# Tuning a nanobody against OIG-4

The binder, a 123-residue nanobody, covers a patch of strands and adjoining loops on OIG-4, an immunoglobulin domain-containing protein from Caenorhabditis elegans. This surface mixes hydrophobic side chains with backbone groups available for hydrogen bonding. Every structure and binding effect described here is computed rather than measured.

Target sequence: RGGRRGGKGKGKSNLQFAQVAEFSLVQTVLSDNRSAQIITGSHFSQTYRLGYKLLIICKARGDPRPTIKWYKEGAEIQPKASIHYYEKPIENDTIWSKLEVDPATMGDQGVYACVANNPHGVMAKNFKAEYTY

Starting nanobody: QLQLQESGPGLVKPSETLSLTCTVSGGSVLISGLHQGWIRQPPGKGLEWIGDISSSGSTYYNPSLENRVTISVDTSKNQFSLKLSSVTAADTAVYYCARLLRGSRDNRASLVRGQGTLVTVSS

A model of the two together, with the target as the first chain:
Amino acid sequence: RGGRRGGKGKGKSNLQFAQVAEFSLVQTVLSDNRSAQIITGSHFSQTYRLGYKLLIICKARGDPRPTIKWYKEGAEIQPKASIHYYEKPIENDTIWSKLEVDPATMGDQGVYACVANNPHGVMAKNFKAEYTY
Amino acid sequence: QLQLQESGPGLVKPSETLSLTCTVSGGSVLISGLHQGWIRQPPGKGLEWIGDISSSGSTYYNPSLENRVTISVDTSKNQFSLKLSSVTAADTAVYYCARLLRGSRDNRASLVRGQGTLVTVSS
Repeated sequence: RGGRRGGKGKGKSNLQFAQVAEFSLVQTVLSDNRSAQIITGSHFSQTYRLGYKLLIICKARGDPRPTIKWYKEGAEIQPKASIHYYEKPIENDTIWSKLEVDPATMGDQGVYACVANNPHGVMAKNFKAEYTY
Repeated sequence: QLQLQESGPGLVKPSETLSLTCTVSGGSVLISGLHQGWIRQPPGKGLEWIGDISSSGSTYYNPSLENRVTISVDTSKNQFSLKLSSVTAADTAVYYCARLLRGSRDNRASLVRGQGTLVTVSS
């Protein structure tokens, strides 16, 4: 075994654990109130129609104003023609961000995350995207 | 599609060692800049970070658990594991494996996690 001092769902619905979104460690609680916090966002369950748009929104606040980065399946999203990012700073401490996939295809299913980050901490919110016909 | 799947016994006797494995499919268990780790949720309580391991093999543990926790990686099987020794009823929880991003203040954000597995500590 490797390491030191340290899996597939097929059409199954696991909506109940999909309700567990934001995770913040005990260490994060010891950070000050300046830490990046996701204050609003799209619903965890994101259904989209094939060939139409998938839109996911995330809004974060912190001091300094956080940055937002989008991940899919635990990896940074690679650029492609169907993927667009929009963001808008609000006040001196808040940022709004939208991930748009247009057109969205079968391969755009999966777990997305928006990650808000600043020098005082990090926070993520997850979104499960599933298509319909 | 990347998938993280917990496996291991659902029932563990007090004083024994809880042992879980996370199998990663659709991607590598090791990714530079990210940690692989374990979170739990006791019944009726919030999520608690247990610990994680970096791509270079450095381990990080919740101070309240650190003397009982071991996290390791098996790259040949694309898996990582948790061992929690000397369990009591207080260790009954749903256990999740997750891919975590470490923040500037040494906090964690979960980018993706498994479905969770209930582990009950009972005689």

Numbering runs sequentially along each chain, not by an antibody scheme. The binder's third variable loop, CDR3, supplies most starting contacts: its A109 rests on target V122, M123 and A124, and its L111 on target Y71 and G74. Each candidate modifies the parent sequence, meaning the best design so far.

## S104->K and D106->G

In CDR3, S104 lies against target P119, while D106 has no lasting contact. This variant's predicted affinity is higher than the starting design's, and it becomes the parent sequence.

The binder shifts, with K104 only grazing target P119 and G106 making no steady contact. These contacts do not explain the gain, and neither substitution can be credited alone.

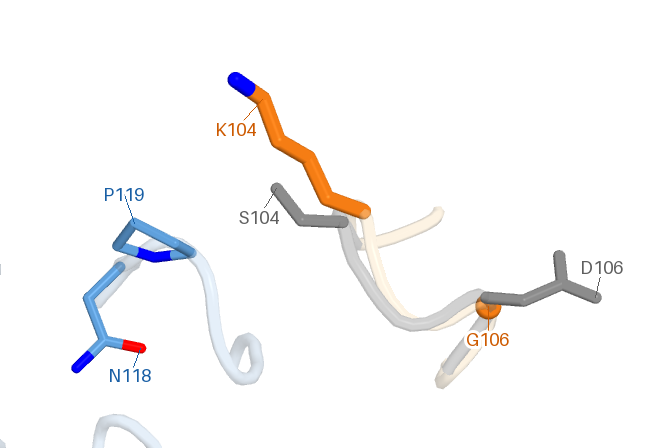
S104->K and D106->G near target N118 and P119, with old side chains gray, new ones orange and target residues blue. Here and below, any dashes link polar atoms that lie close in one sampled model; only those that persist from model to model count as bonds in the text.

## H35->Y and R105->S

H35, in CDR1, has no steady target partner. R105, in CDR3, forms a salt bridge with target D32 and both packs against and hydrogen-bonds to target H120. Predicted binding stays about level, so the parent sequence is kept.

Binder Y35 remains unengaged, while S105 touches target V29 and H120 and bonds to the latter's backbone. New framework contacts with target V20, A21 and V26 may offset the lost salt bridge.

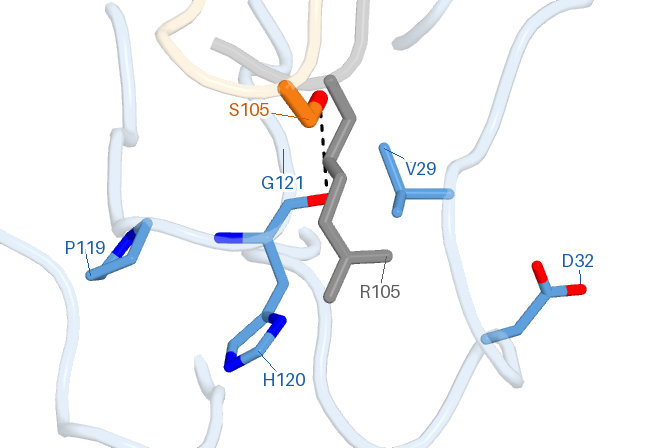
R105->S with target V29, D32 and H120.

## G103->W and S110->L

Within CDR3, G103 brushes target V122, and S110 brushes target E22, A124 and N126. The candidate's computed affinity decreases sharply, and it is discarded.

No reliable binding arrangement emerges. One possibility is that these small residues occupy spaces too tight for bulky replacements.

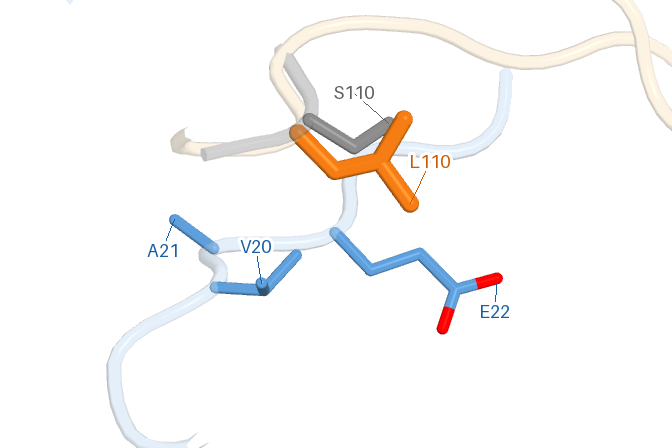
S110->L near target V20, A21 and E22, with the old binder overlaid on the new pose.

## R105->Q and L111->F

Binder R105 engages target D32 and H120. L111, also in CDR3, contacts target Y71 and G74 and hydrogen-bonds through its backbone to target N126. Modelled binding is severely impaired, so the parent sequence stands.

The binder cannot be placed with confidence. Because serine at 105 appears tolerated, suspicion falls on the larger, rigid phenylalanine, though the pair does not isolate it.

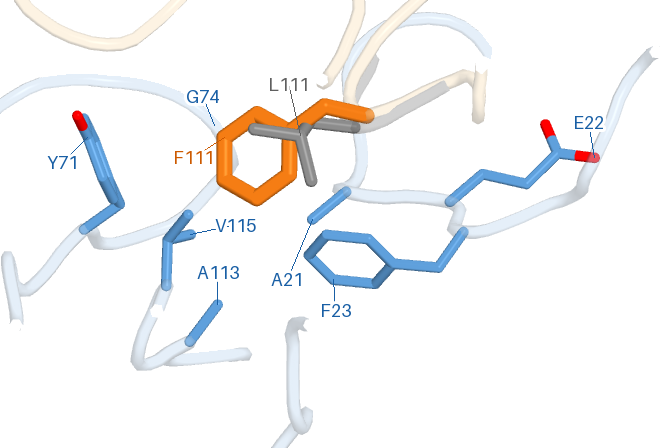
L111->F among target Y71, G74, A113 and V115, with the old binder overlaid on the new pose.

## K104->Y and G106->M

Binder K104 grazes target P119, and G106 has no stable partner. With these CDR3 substitutions, expected binding goes far down, and neither is retained.

The complex is too uncertain to assign contacts. Added bulk may disturb the loop's shape, which can matter even where residues hardly meet the target.

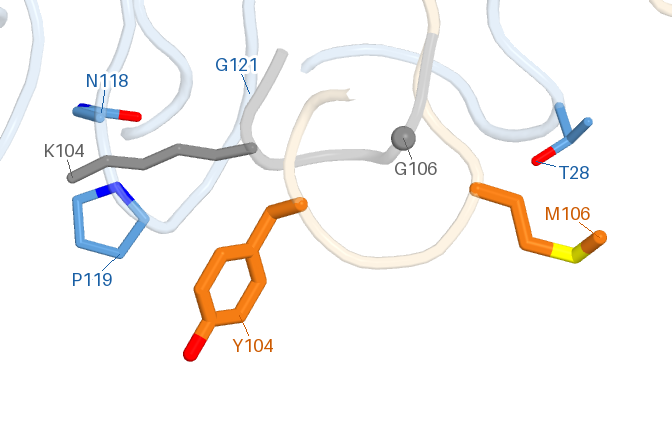
K104->Y and G106->M with target T28, N118, P119 and G121.

## L101->I and G103->D

In CDR3, L101 leans on target Y71, and G103 skims target V122. Grafting this pair onto the parent sequence greatly loosens its predicted grip, so both are dropped.

No dependable pose results. Isoleucine branches closer to the backbone than leucine, and aspartate adds charge while restricting backbone angles; either could distort the loop.

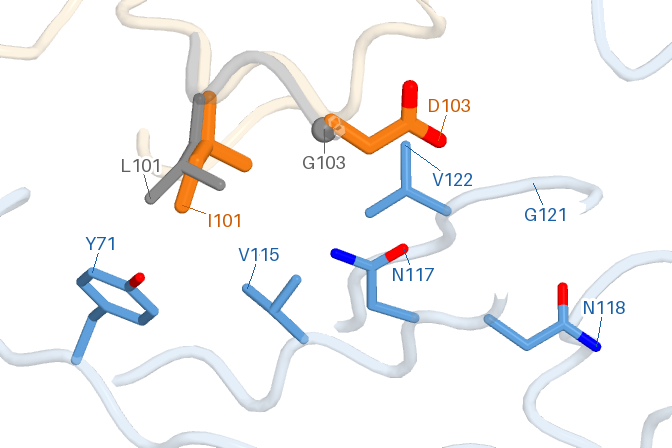
L101->I and G103->D near target Y71, N117 and V122, with the old binder overlaid on the new pose.

## R105->G and G106->D

Binder R105 holds target D32 and H120, whereas G106 makes no persistent contact. Computed affinity is lower than that of the parent sequence, which stays in place.

In a shifted pose, G105 has no steady contact and the restored D106 meets target L30. The binder gains contacts with target V20 and V29 but loses those from R99 to target G74 and A109 to target A124, perhaps an unfavorable exchange.

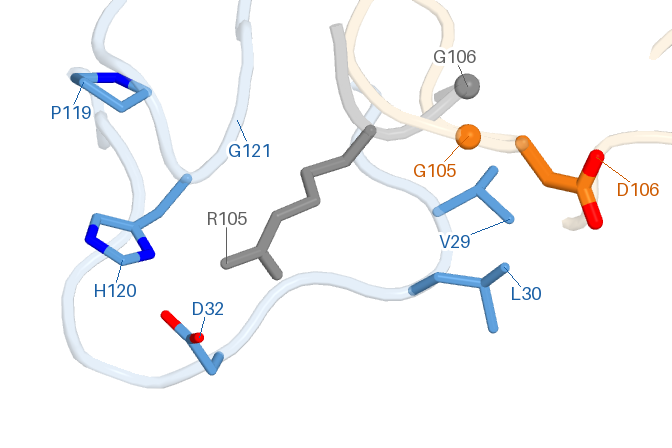
R105->G and G106->D with target V29, L30, D32 and H120.

## L34->Q and R108->Y

L34, in CDR1, lightly touches target G74, while R108, in CDR3, just reaches target F23 and V122. Predicted binding falls steeply, and the candidate is set aside.

There is no trustworthy pose, and the faint original contacts do not account for so large a loss.

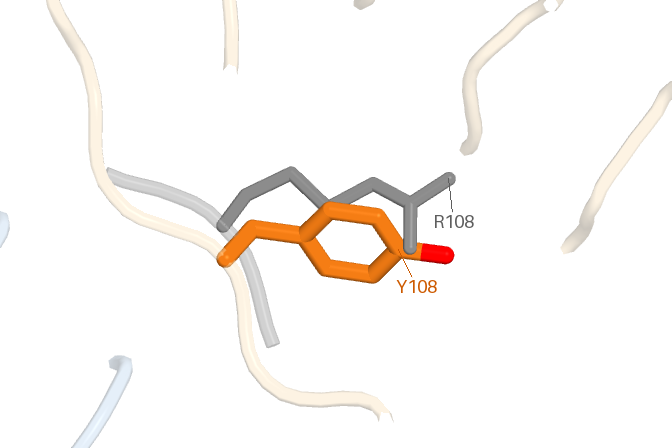
R108->Y, with no target residue close enough to draw.

## R105->S and N107->H

Binder R105 pairs with target D32 and H120. Its CDR3 neighbor N107 touches target V26 and hydrogen-bonds to the backbone of target V122. The variant's modelled affinity increases, making it the parent sequence.

The binder repositions: S105 rests on target H120, and H107 packs against target Q16 and bonds to its backbone. Binder K104 gains a backbone hydrogen bond to target N117 and contact with N118, while A109 leaves target A124. Since serine brings no gain alongside H35->Y, histidine plausibly drives the improvement, although it is not tested alone.

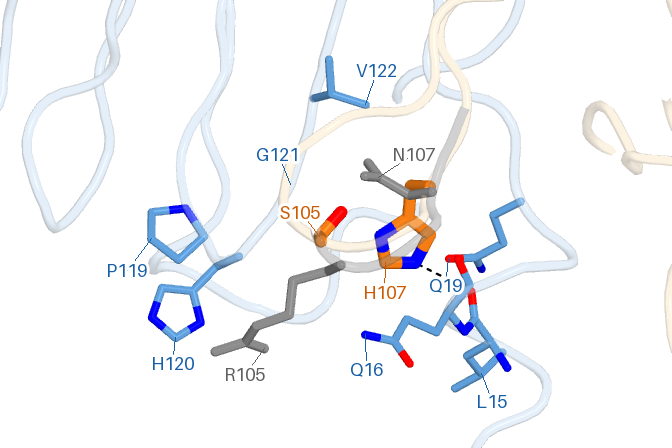
R105->S and N107->H near target Q16, H120 and V122, with the old binder overlaid on the new pose.

## K104->S and H107->N

These substitutions restore starting residues where binder K104 engages target N117 and N118, and H107 engages target Q16. Predicted binding is impaired, so lysine and histidine stay.

The pose moves, returning S104 to target P119 and N107 to target V26 and V122. New framework contacts with target E22 and L25 apparently fail to compensate for the lost interactions.

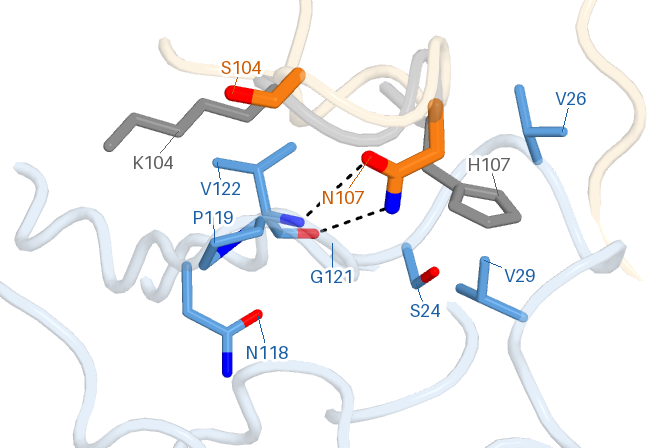
K104->S and H107->N with target V26, N118, P119 and V122.

## S54->D

S54, in CDR2, has no sustained contact with the target. With aspartate here, expected binding goes up slightly, and the substitution joins the parent sequence.

The pose shifts, but D54 also lacks a steady partner, so direct contacts do not explain the gain. A longer-range electrostatic effect is one possibility.

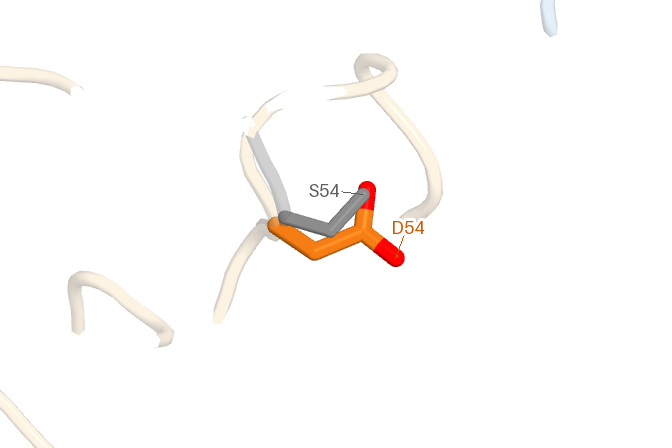
S54->D, with no target residue near enough to show.

## R108->F

In CDR3, R108 only brushes target Q19, V20, A21 and V122. Introducing phenylalanine greatly loosens the predicted grip, so arginine remains.

No convincing pose is found, and here a single substitution is responsible. Together with the earlier tyrosine candidate, this suggests that an aromatic ring cannot replace arginine's charge or flexibility at this position.

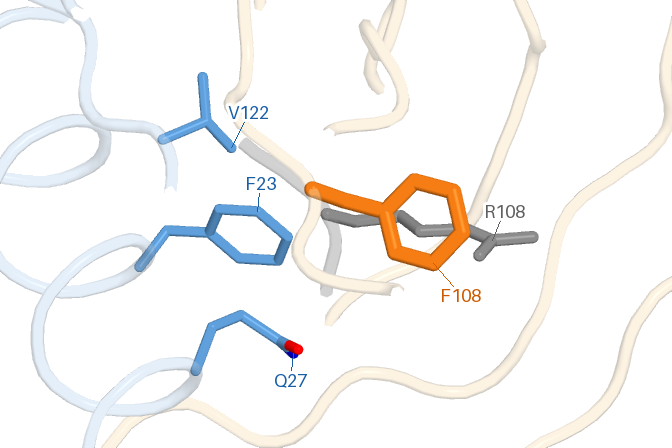
R108->F near target F23, Q27 and V122, with the old binder overlaid on the new pose.

## G103->I and S105->Y

Binder G103 skims target N117 and V122, while S105 sits against target H120. Computed affinity is far lower than that of the parent sequence, which is kept.

The binder's placement is uncertain. Every candidate replacing G103 fares badly, hinting that CDR3 needs glycine's small size or flexibility there, but each carries a second substitution.

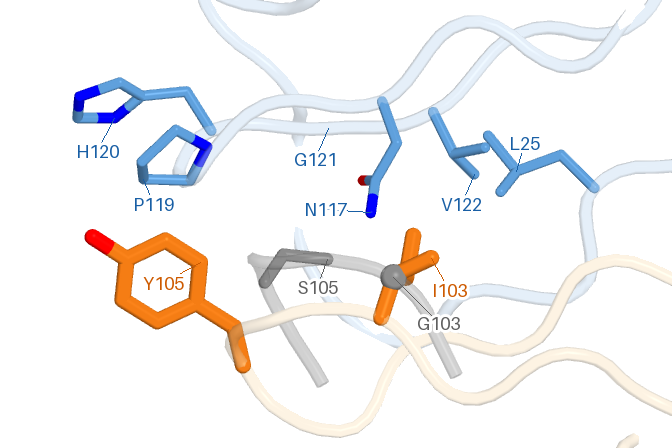
G103->I and S105->Y near target N117, H120 and V122, with the old binder overlaid on the new pose.

## S105->G and H107->N

Binder S105 contacts target H120, and H107 bonds to the backbone of target Q16. Modelled binding drops sharply, and neither substitution is adopted.

In the shifted complex, G105 merely grazes target P119, H120 and G121. N107 settles against target A18, Q19, G121 and V122, hydrogen-bonding to Q19 and the V122 backbone. Binder P63 and K104 gain contacts too, but framework W49 loses its hold on target F17, A18 and V20, which may outweigh those gains.

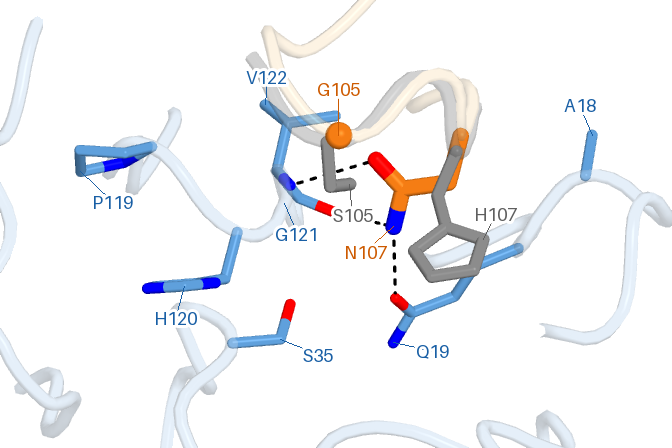
S105->G and H107->N with target A18, Q19, H120 and V122.

## What the predictions favor

The best design carries S54->D, S104->K, R105->S, D106->G and N107->H. Its predicted binding is far better than the starting nanobody's, with moderate confidence in the interface.

Final sequence: QLQLQESGPGLVKPSETLSLTCTVSGGSVLISGLHQGWIRQPPGKGLEWIGDIDSSGSTYYNPSLENRVTISVDTSKNQFSLKLSSVTAADTAVYYCARLLRGKSGHRASLVRGQGTLVTVSS

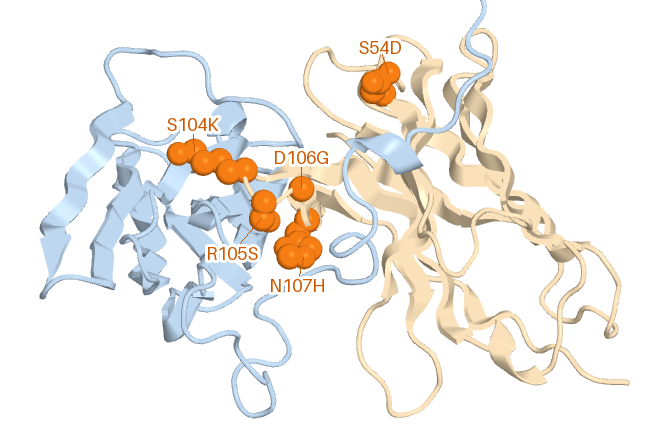
The final complex, with the target pale blue, the binder pale orange and side chains differing from the start as orange spheres.

The predictions favor a CDR3 that lays aliphatic side chains on the target's strands: L101 and L111 on target Y71, and A109 on target V122 and M123. Hydrogen bonds involving backbone atoms link binder K104, H107 and L111 to target N117, Q16 and N126, respectively. Histidine at 107 is preferred in combination with a small serine at 105, beside target H120.

The framework also carries the modelled interface. Its hydrophobic I39, L47 and W49 gather around target V20, with W49 also covering target F17 and A18. Charged binder residues E66 and R113 form salt bridges with target K10 and E22.

The clearest thing to avoid is an aromatic replacement for binder R108. Paired substitutions argue more tentatively for keeping glycine at 103 and 106, serine at 110 and leucine at 101 and 111, and against glycine at 105. On this surface, a CDR3 position with little direct contact does not necessarily have room for a bulkier side chain.